A phenylalanine in a loop just beyond a helix is the landmark of this site, which also takes in the helix itself and a nearby strand. The target is a translation initiation factor eIF-5A family protein from Tetrahymena thermophila, or possibly one domain of it.

Target sequence: MNCKYKSGNYIGDDGASTIGKALGNFKFLTNLKFDISGNEIGDKGAQNIGLGLSNCTQLTNLEFCIRYNQIGDDGASTIGAALGNFKFLTNLKFNISFNKIGDKGAQNIGLGLSNCTQLTNLEFYISNNQIGDDGASTIGAALGNFKFLINLTFYIQGNQIGDKGAQNIGLGLSNCTQLTNLIFSSEQI

The starting design is a 66-residue minibinder: EKLLLRFRFPADKEAAKELIEAVVEILESLADDGEAEEITIKIRYDDDDDGTLEVEIEIKPDDDDD

In silico complex, binder last:
């Protein structure tokens, strides 16, 4: 239960920005578990978190949970760009559900994710945003790059994805030929 | 070796601000050492405890403190 809101700015953009900048100093980090969910973080905080993360290029394991915030396309895009730097990543848990991300943010997340070609385990949660077919298609295309993916959890329900987006996700999944475990939830409609 | 810091307190704006400043100071101090390979940061609003803010920082720096 983490949807009940107090009108305080517990961490907010300023706190998230300061923590994000500090993360950028850990250039040799190989394992990061980062959960700052439910902290009224908007695009400014998310952008600074993404900029800090972009310096952590040696990550092999990342658990990144920033759900139940107020992140839009600009914040999501900066976090997505950071994902594109993680060329050694083998395990990713990425949860940015319950935000305000549209197609632009989702496209940039997909573009970054497409560079994580060494992934063997992916948990991807981007449910309850404002993503349409273009965002879904770019994320779907990224799935097609994962030649070594064994385990996939993929939740994208509660968005505005139509037939084209669903088809391109399916096409990406069809290219994951090493996949042995799939947990999937996409559209309610 | 790991450093574990865990804080729980009733959520209010000033307590949250003070805690964030402490977290950042700790992170910046550890970054100056440049040796941390694994970090866990958990900063969440926990509504089940009447809106308490929960902060957990676990750092597993390199045992080699050279």
């Amino acid at each position: 239960m983490n949807c009940k809101y107090k009108s305080g700015n517990y961490i907010g953009d300023d706190g998230a920005s300061t923590i994000g900048k500090a993360l950028g100093n850990f250039k040799f980090l190989t394992n990061l578990k980062f959960d700052i969910s439910g902290n009224e973080i908007g695009d400014k905080g998310a952008q600074n978190i993404g900029l800090g993360l972009s310096n952590c290029t040696q990550l092999t394991n990342l658990e990144f949970c920033i759900r139940y915030n107020q992140i839009g396309d600009d914040g999501a895009s900066t976090i997505g760009a950071a994902l594109g730097n993680f060329k050694f990543l083998t395990n990713l848990k990425f949860n940015i559900s319950f935000n305000k991300i549209g197609d632009k943010g989702a496209q940039n997340i997909g573009l970054g994710l497409s560079n994580c070609t060494q992934l063997t385990n992916l948990e991807f949660y981007i449910s309850n945003n404002q993503i349409g077919d273009d965002g879904a298609s770019t994320i779907g295309a990224a799935l097609g790059n994962f030649k070594f993916l064994i385990n996939l959890t993929f939740y994208i329900q509660g968005n505005q994805i139509g037939d084209k987006g669903a088809q391109n996700i399916g096409l990406g999944l069809s290219n994951c030929t090493q996949l042995t475990n799939l947990i999937f939830s996409s559209e309610q409609i | 070796e790991k450093l574990l810091l865990r804080f729980r307190f009733p959520a209010d704006k000033e307590a949250a601000k003070e805690l964030i400043e402490a977290v950042v100071e700790i992170l910046e101090s550890l970054a100056d050492d440049g040796e941390a390979e694994e970090i866990t940061i958990k900063i969440r609003y926990d509504d089940d405890d009447d809106g308490t803010l929960e902060v957990e920082i676990e750092i597993k720096p390199d045992d080699d403190d050279d």

All structures and outcomes here are computed predictions, untested by experiment. The binder's first helix lies against the target's helix and F26, while its second strand pairs with target N31, K33 and D35 through backbone hydrogen bonds. Each step makes two changes to the reference, the best binder so far.

What happens with I43V and Y45G, in the second strand? I43 rests on target I11 and I36, and Y45 on target Y10.

Result: Predicted affinity is lower, and the reference stays. No reliable pose emerges; trimming both side chains may leave this end of the strand poorly anchored.

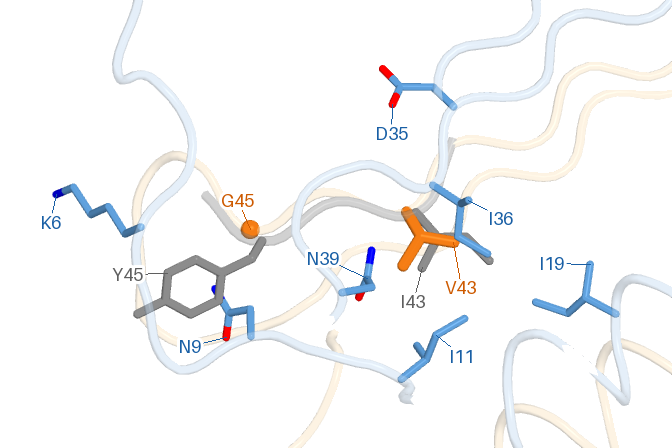
I43V and Y45G near target I11, I36 and N39, with old side chains gray, new ones orange and target residues blue. Here and below, any dashes link polar atoms that lie close in one sampled model; the discussion ignores those that don't recur across predictions.

What do L30A and D47K do? Helix residue L30 touches target F26, while loop residue D47 has no lasting contact.

Result: The pair is predicted to be tolerated, but is not adopted. A30 still reaches target F26, so a long side chain seems unnecessary here.

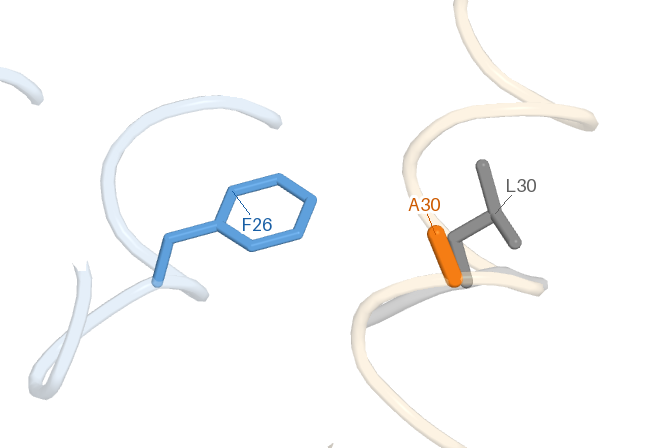
L30A beside target F26.

How do the loop changes G34P and A36V fare? G34 grazes target F28, and A36 sits against target F26.

Result: They are predicted to be advantageous and are kept. P34 and V36 only brush target F28 and L29, respectively. Binder E38 gains a salt bridge to target K33 and Y45 reaches target N9, while A11 leaves target Y10 and A31 leaves target F26. A stiffer loop may seat the adjoining strand better.

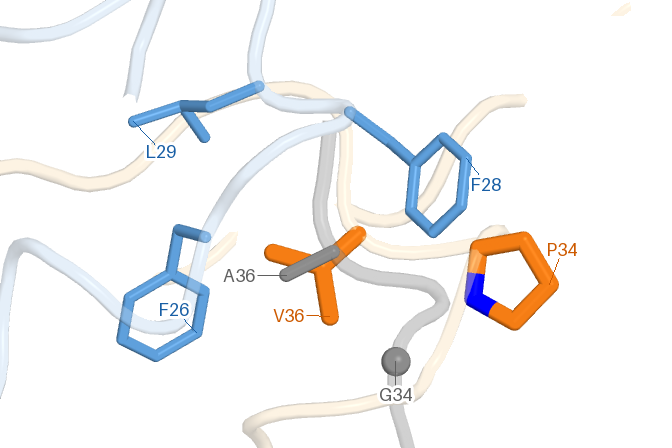
A36V and G34P with target F26, F28 and L29.

What follows from L27A and Y45F? In the helix, L27 lies against target A22 and F26; Y45 meets target N9 and Y10.

Result: Predicted affinity is much lower, and both are dropped. The binder cannot be placed with confidence. Losing leucine's hydrophobic bulk is a plausible cause, though the lost tyrosine hydroxyl may contribute.

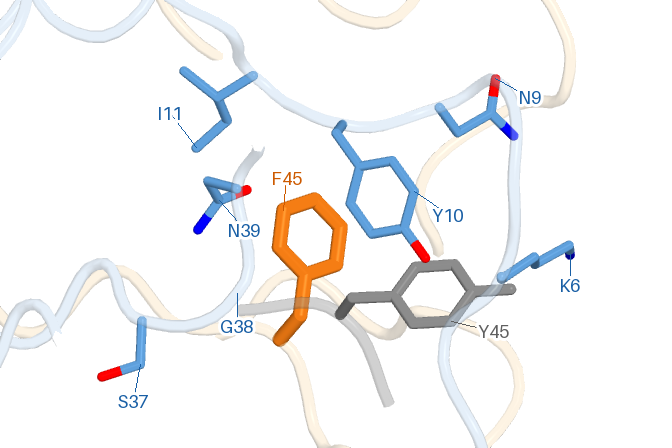
Y45F near target N9, Y10 and G38.

What about tryptophans, Y45W and L53W? Y45 contacts target N9 and Y10, and L53, in the third strand, skims target N9.

Result: Predicted affinity is about the same, so the reference stands. W45 lightly touches target Y10 and S37, W53 grazes target I11, and binder K13 meets target G8. The larger rings apparently find little to bury themselves against.

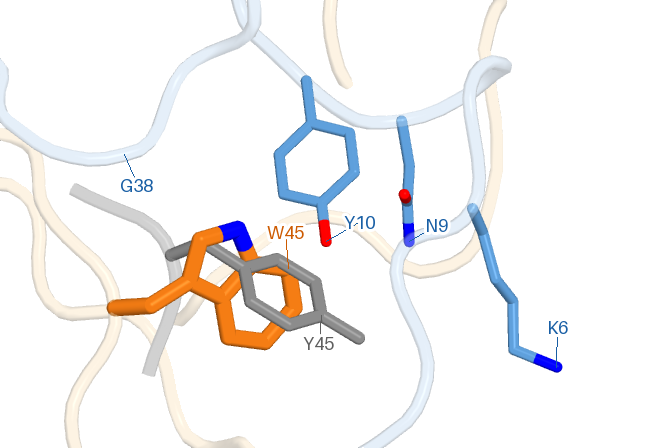
Y45W near target N9 and Y10.

How does the binder respond to A16V and Y45P? Helix residue A16 has no steady contact in the reference, while Y45 lies on target N9 and Y10.

Result: Predicted affinity is higher, making this the reference. V16 brushes target Y10 and I11, and P45 settles against target K4 and G38, although binder I43 loses target I36. Proline may stiffen the strand's end while valine adds nonpolar surface; their shares cannot be separated.

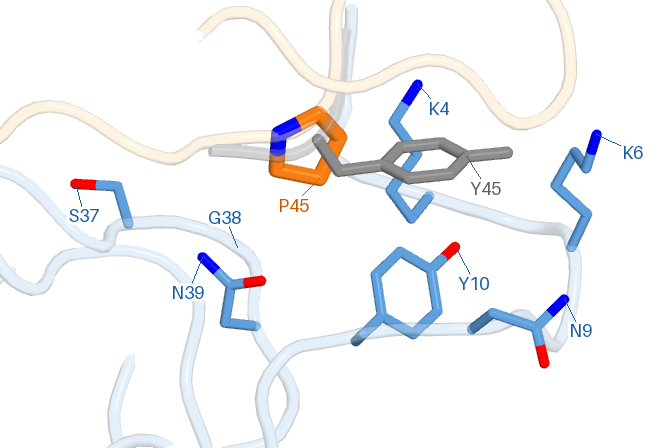
Y45P with target K4, Y10 and G38.

What comes of L27H and A31G in the helix? L27 touches target A22 and F26, and A31 touches target N25.

Result: The step is predicted to be severely damaging and is discarded. There is no dependable pose. Histidine is probably too polar for this patch, and glycine may loosen the helix.

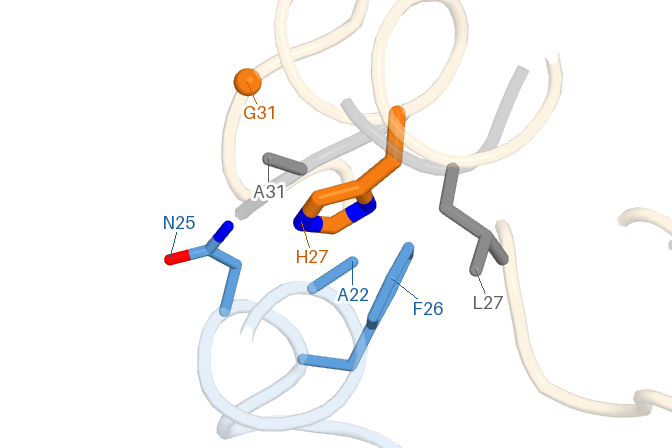
L27H and A31G, laid onto the earlier design's pose, with target A22, N25 and F26.

What do T40I and R44V do to the pairing strand? T40 rests on target K33, and R44 forms a salt bridge with target D35.

Result: They are predicted to be tolerated, leaving the reference unchanged. I40 still meets target K33, and V44 lies along target D35, I36 and S37. Close packing may offset the lost charge pair.

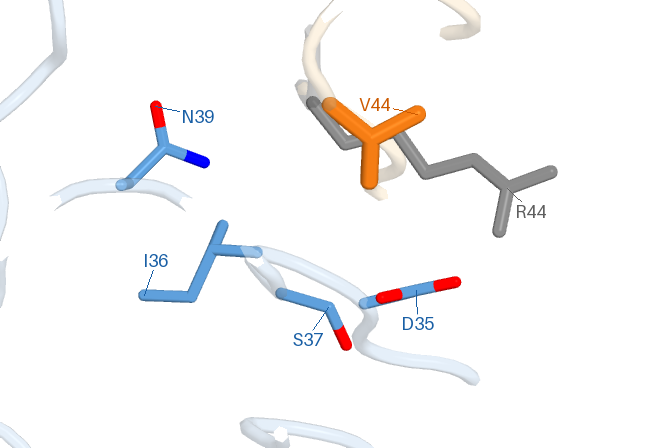
R44V beside target D35, I36 and S37.

And if R44V comes with D50P? R44 makes its salt bridge to target D35, and loop residue D50 makes one to target K6.

Result: This combination is predicted to be advantageous and is carried forward. V44 again contacts target D35, I36 and S37, while P50 meets target C3. Since R44V brings no gain alongside T40I, the proline may make the difference, perhaps by restraining the loop.

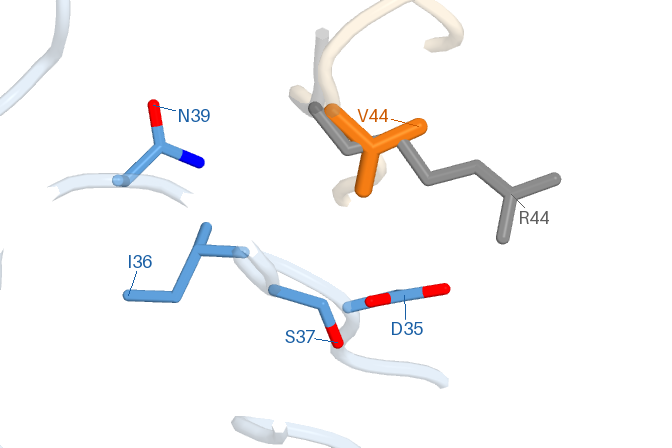
R44V with target D35, I36, S37 and N39.

How do two arginines, L27R and P45R, fare? L27 sits against target A22 and F26, and P45 now against target Y10 and G38.

Result: Predicted affinity is far lower, and neither is kept. No trustworthy pose is found. A charge in the hydrophobic patch is likely costly, and losing proline's rigidity may add to that.

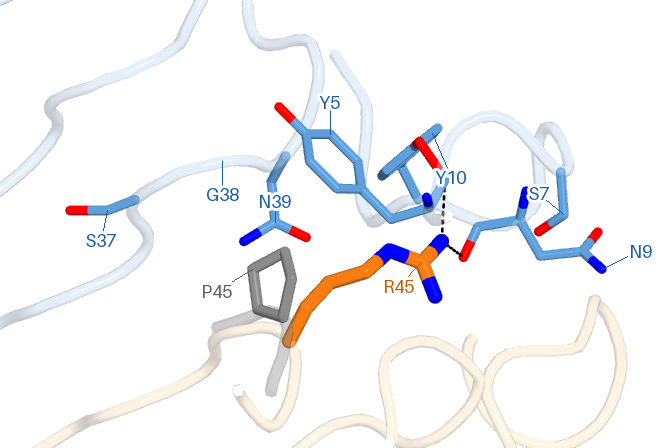
P45R near target Y10, S37 and G38.

What is the effect of K13L and L53V at the rim? Helix residue K13 grazes target G8 and N9, and L53 just reaches target N39.

Result: The pair is predicted to be damaging, so the reference holds. L13 brushes target N9 and V53 has no steady contact. Such faint contacts do not explain the decline.

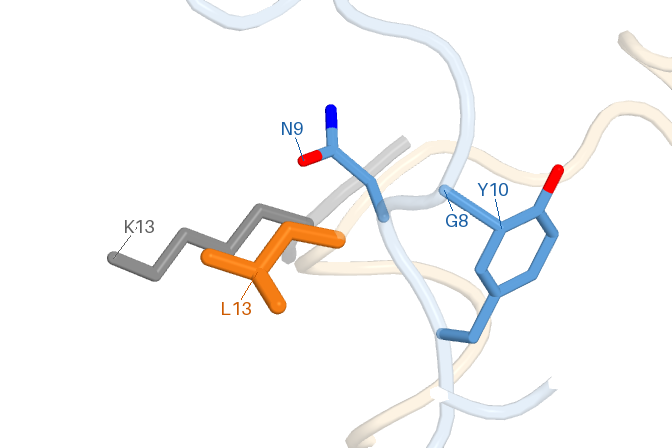
K13L near target G8, N9 and Y10.

What happens with L27V and I43L? L27 contacts target A22 and F26; I43 touches target I11, and its backbone bonds to target D35 and N39.

Result: Predicted affinity is lower, and both are set aside. The new residues keep those partners and the helix gains some contacts, but binder L30 and V36 lose target F26, and P34 loses target F28. Altered side-chain shapes may shift the binder away from these rings.

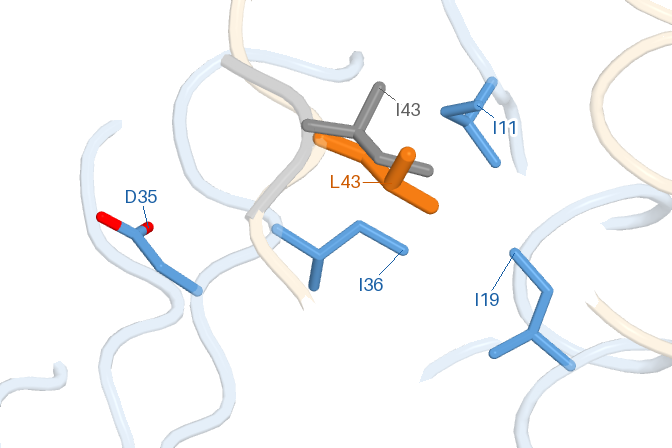
I43L with target I11, I19 and D35.

What do I43T and V44E bring? The I43 side chain lies on target I11, and V44 on target D35, I36 and S37.

Result: They are predicted to be damaging and are not retained. T43 touches target I36 and hydrogen-bonds to target N39 but leaves target I11, which binder F9 now meets. E44 has no steady contact, and P45 loses target Y10 and G38. Target D35 may repel the glutamate.

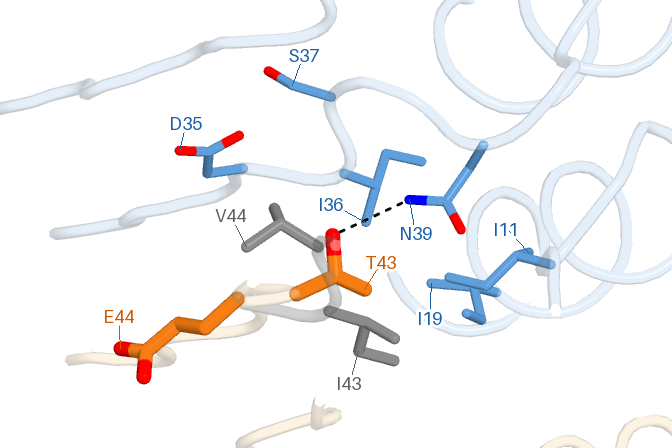
I43T and V44E with target I11, D35, I36 and N39.

How about I20M and V44Q? Helix residue I20 nestles against target I11, G15 and I19, while V44 covers target D35, I36 and S37.

Result: The reference stays, as predicted affinity is lower. M20 keeps the same partners, but Q44 only skims target D35, S37 and N39, and binder I41 replaces V24 against target I19. Longer, flexible side chains probably fit less snugly.

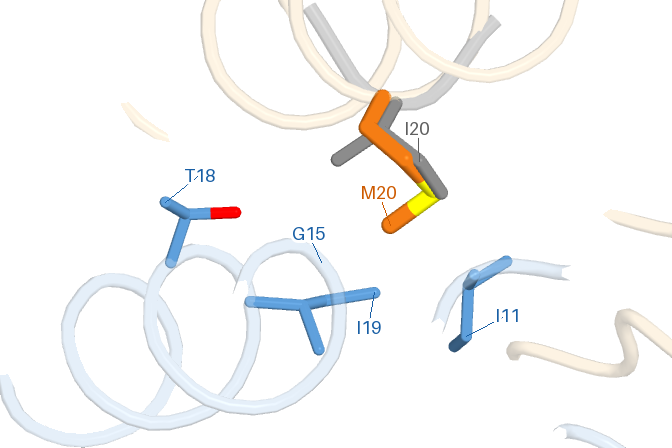
I20M with target I11, G15, T18 and I19.

What follows from F9A and I41L? F9, in the first strand, has no steady target contact; I41 touches target F34 and pairs with the backbone of target K33 and D35.

Result: The step is predicted to be advantageous, and both changes join the reference. L41 keeps those contacts, A9 stays clear of the target, and binder I20 gains target T18. Subtle repacking is possible, but the contacts offer little explanation.

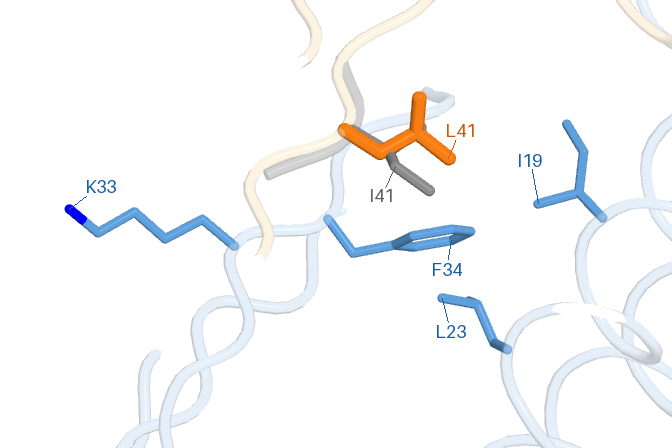
I41L with target I19, L23, K33 and F34.

What do K13I and L41Y do? K13 now rests on target N9, and L41 on target F34, midway along the paired strands.

Result: They are predicted to be highly damaging and are dropped. The binder's placement becomes uncertain. Tyrosine may be too large and polar for a space that accepts isoleucine and leucine, though K13I may share the blame.

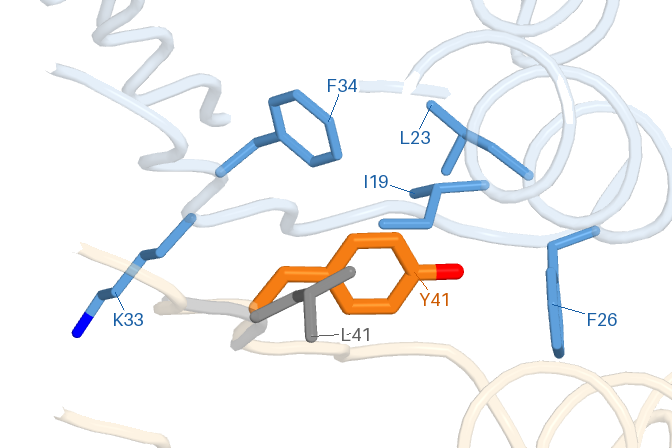
L41Y among target I19, L23, F26 and F34.

How do I20V and L30A fare in the helix? I20 touches target I11, G15, T18 and I19, and L30 touches target F26.

Result: Predicted affinity is higher, and both are kept. V20 contacts only target G15, while A30 stays on target F26 and binder A31 regains it. Smaller side chains may let the helix sit closer. L30A is neutral alongside D47K, which hints at I20V or the combination as the source.

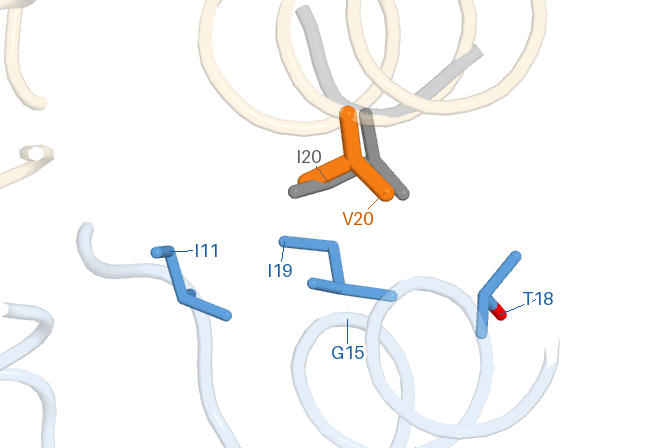
I20V with target I11, G15, T18 and I19.

The best design carries F9A, A16V, I20V, L30A, G34P, A36V, I41L, R44V, Y45P and D50P. Its predicted affinity is much higher than the start's, and its interface is modelled with confidence.

Final sequence: EKLLLRFRAPADKEAVKELVEAVVEILESAADDPEVEEITLKIVPDDDDPGTLEVEIEIKPDDDDD

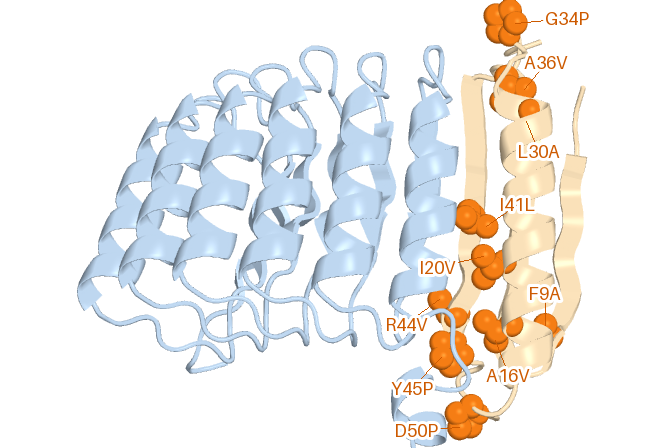
The whole final complex, with the target pale blue, the binder pale orange and side chains that differ from the start as orange spheres.

What does this target want from a binder? The predictions favor a strand, binder residues 37 to 43, bonded along the target's backbone, with medium-sized aliphatic side chains: I39 on target F26, L29 and L32, L41 on target F34, and I43 on target I11. Compact V44 and P45 suit the strand's end, and prolines at 34 and 50 suit the flanking loops. In the helix, they favor L27 against target A22 and F26, valines at 16, 20 and 24, and alanines at 30 and 31.

Because changes come in pairs, blame is tentative. Still, every step that replaces binder K13, L27 or I43 lowers predicted affinity. The predictions especially disfavor a tiny, polar or charged residue at 27 and tyrosine at 41, and, less strongly, glutamate or glutamine at 44.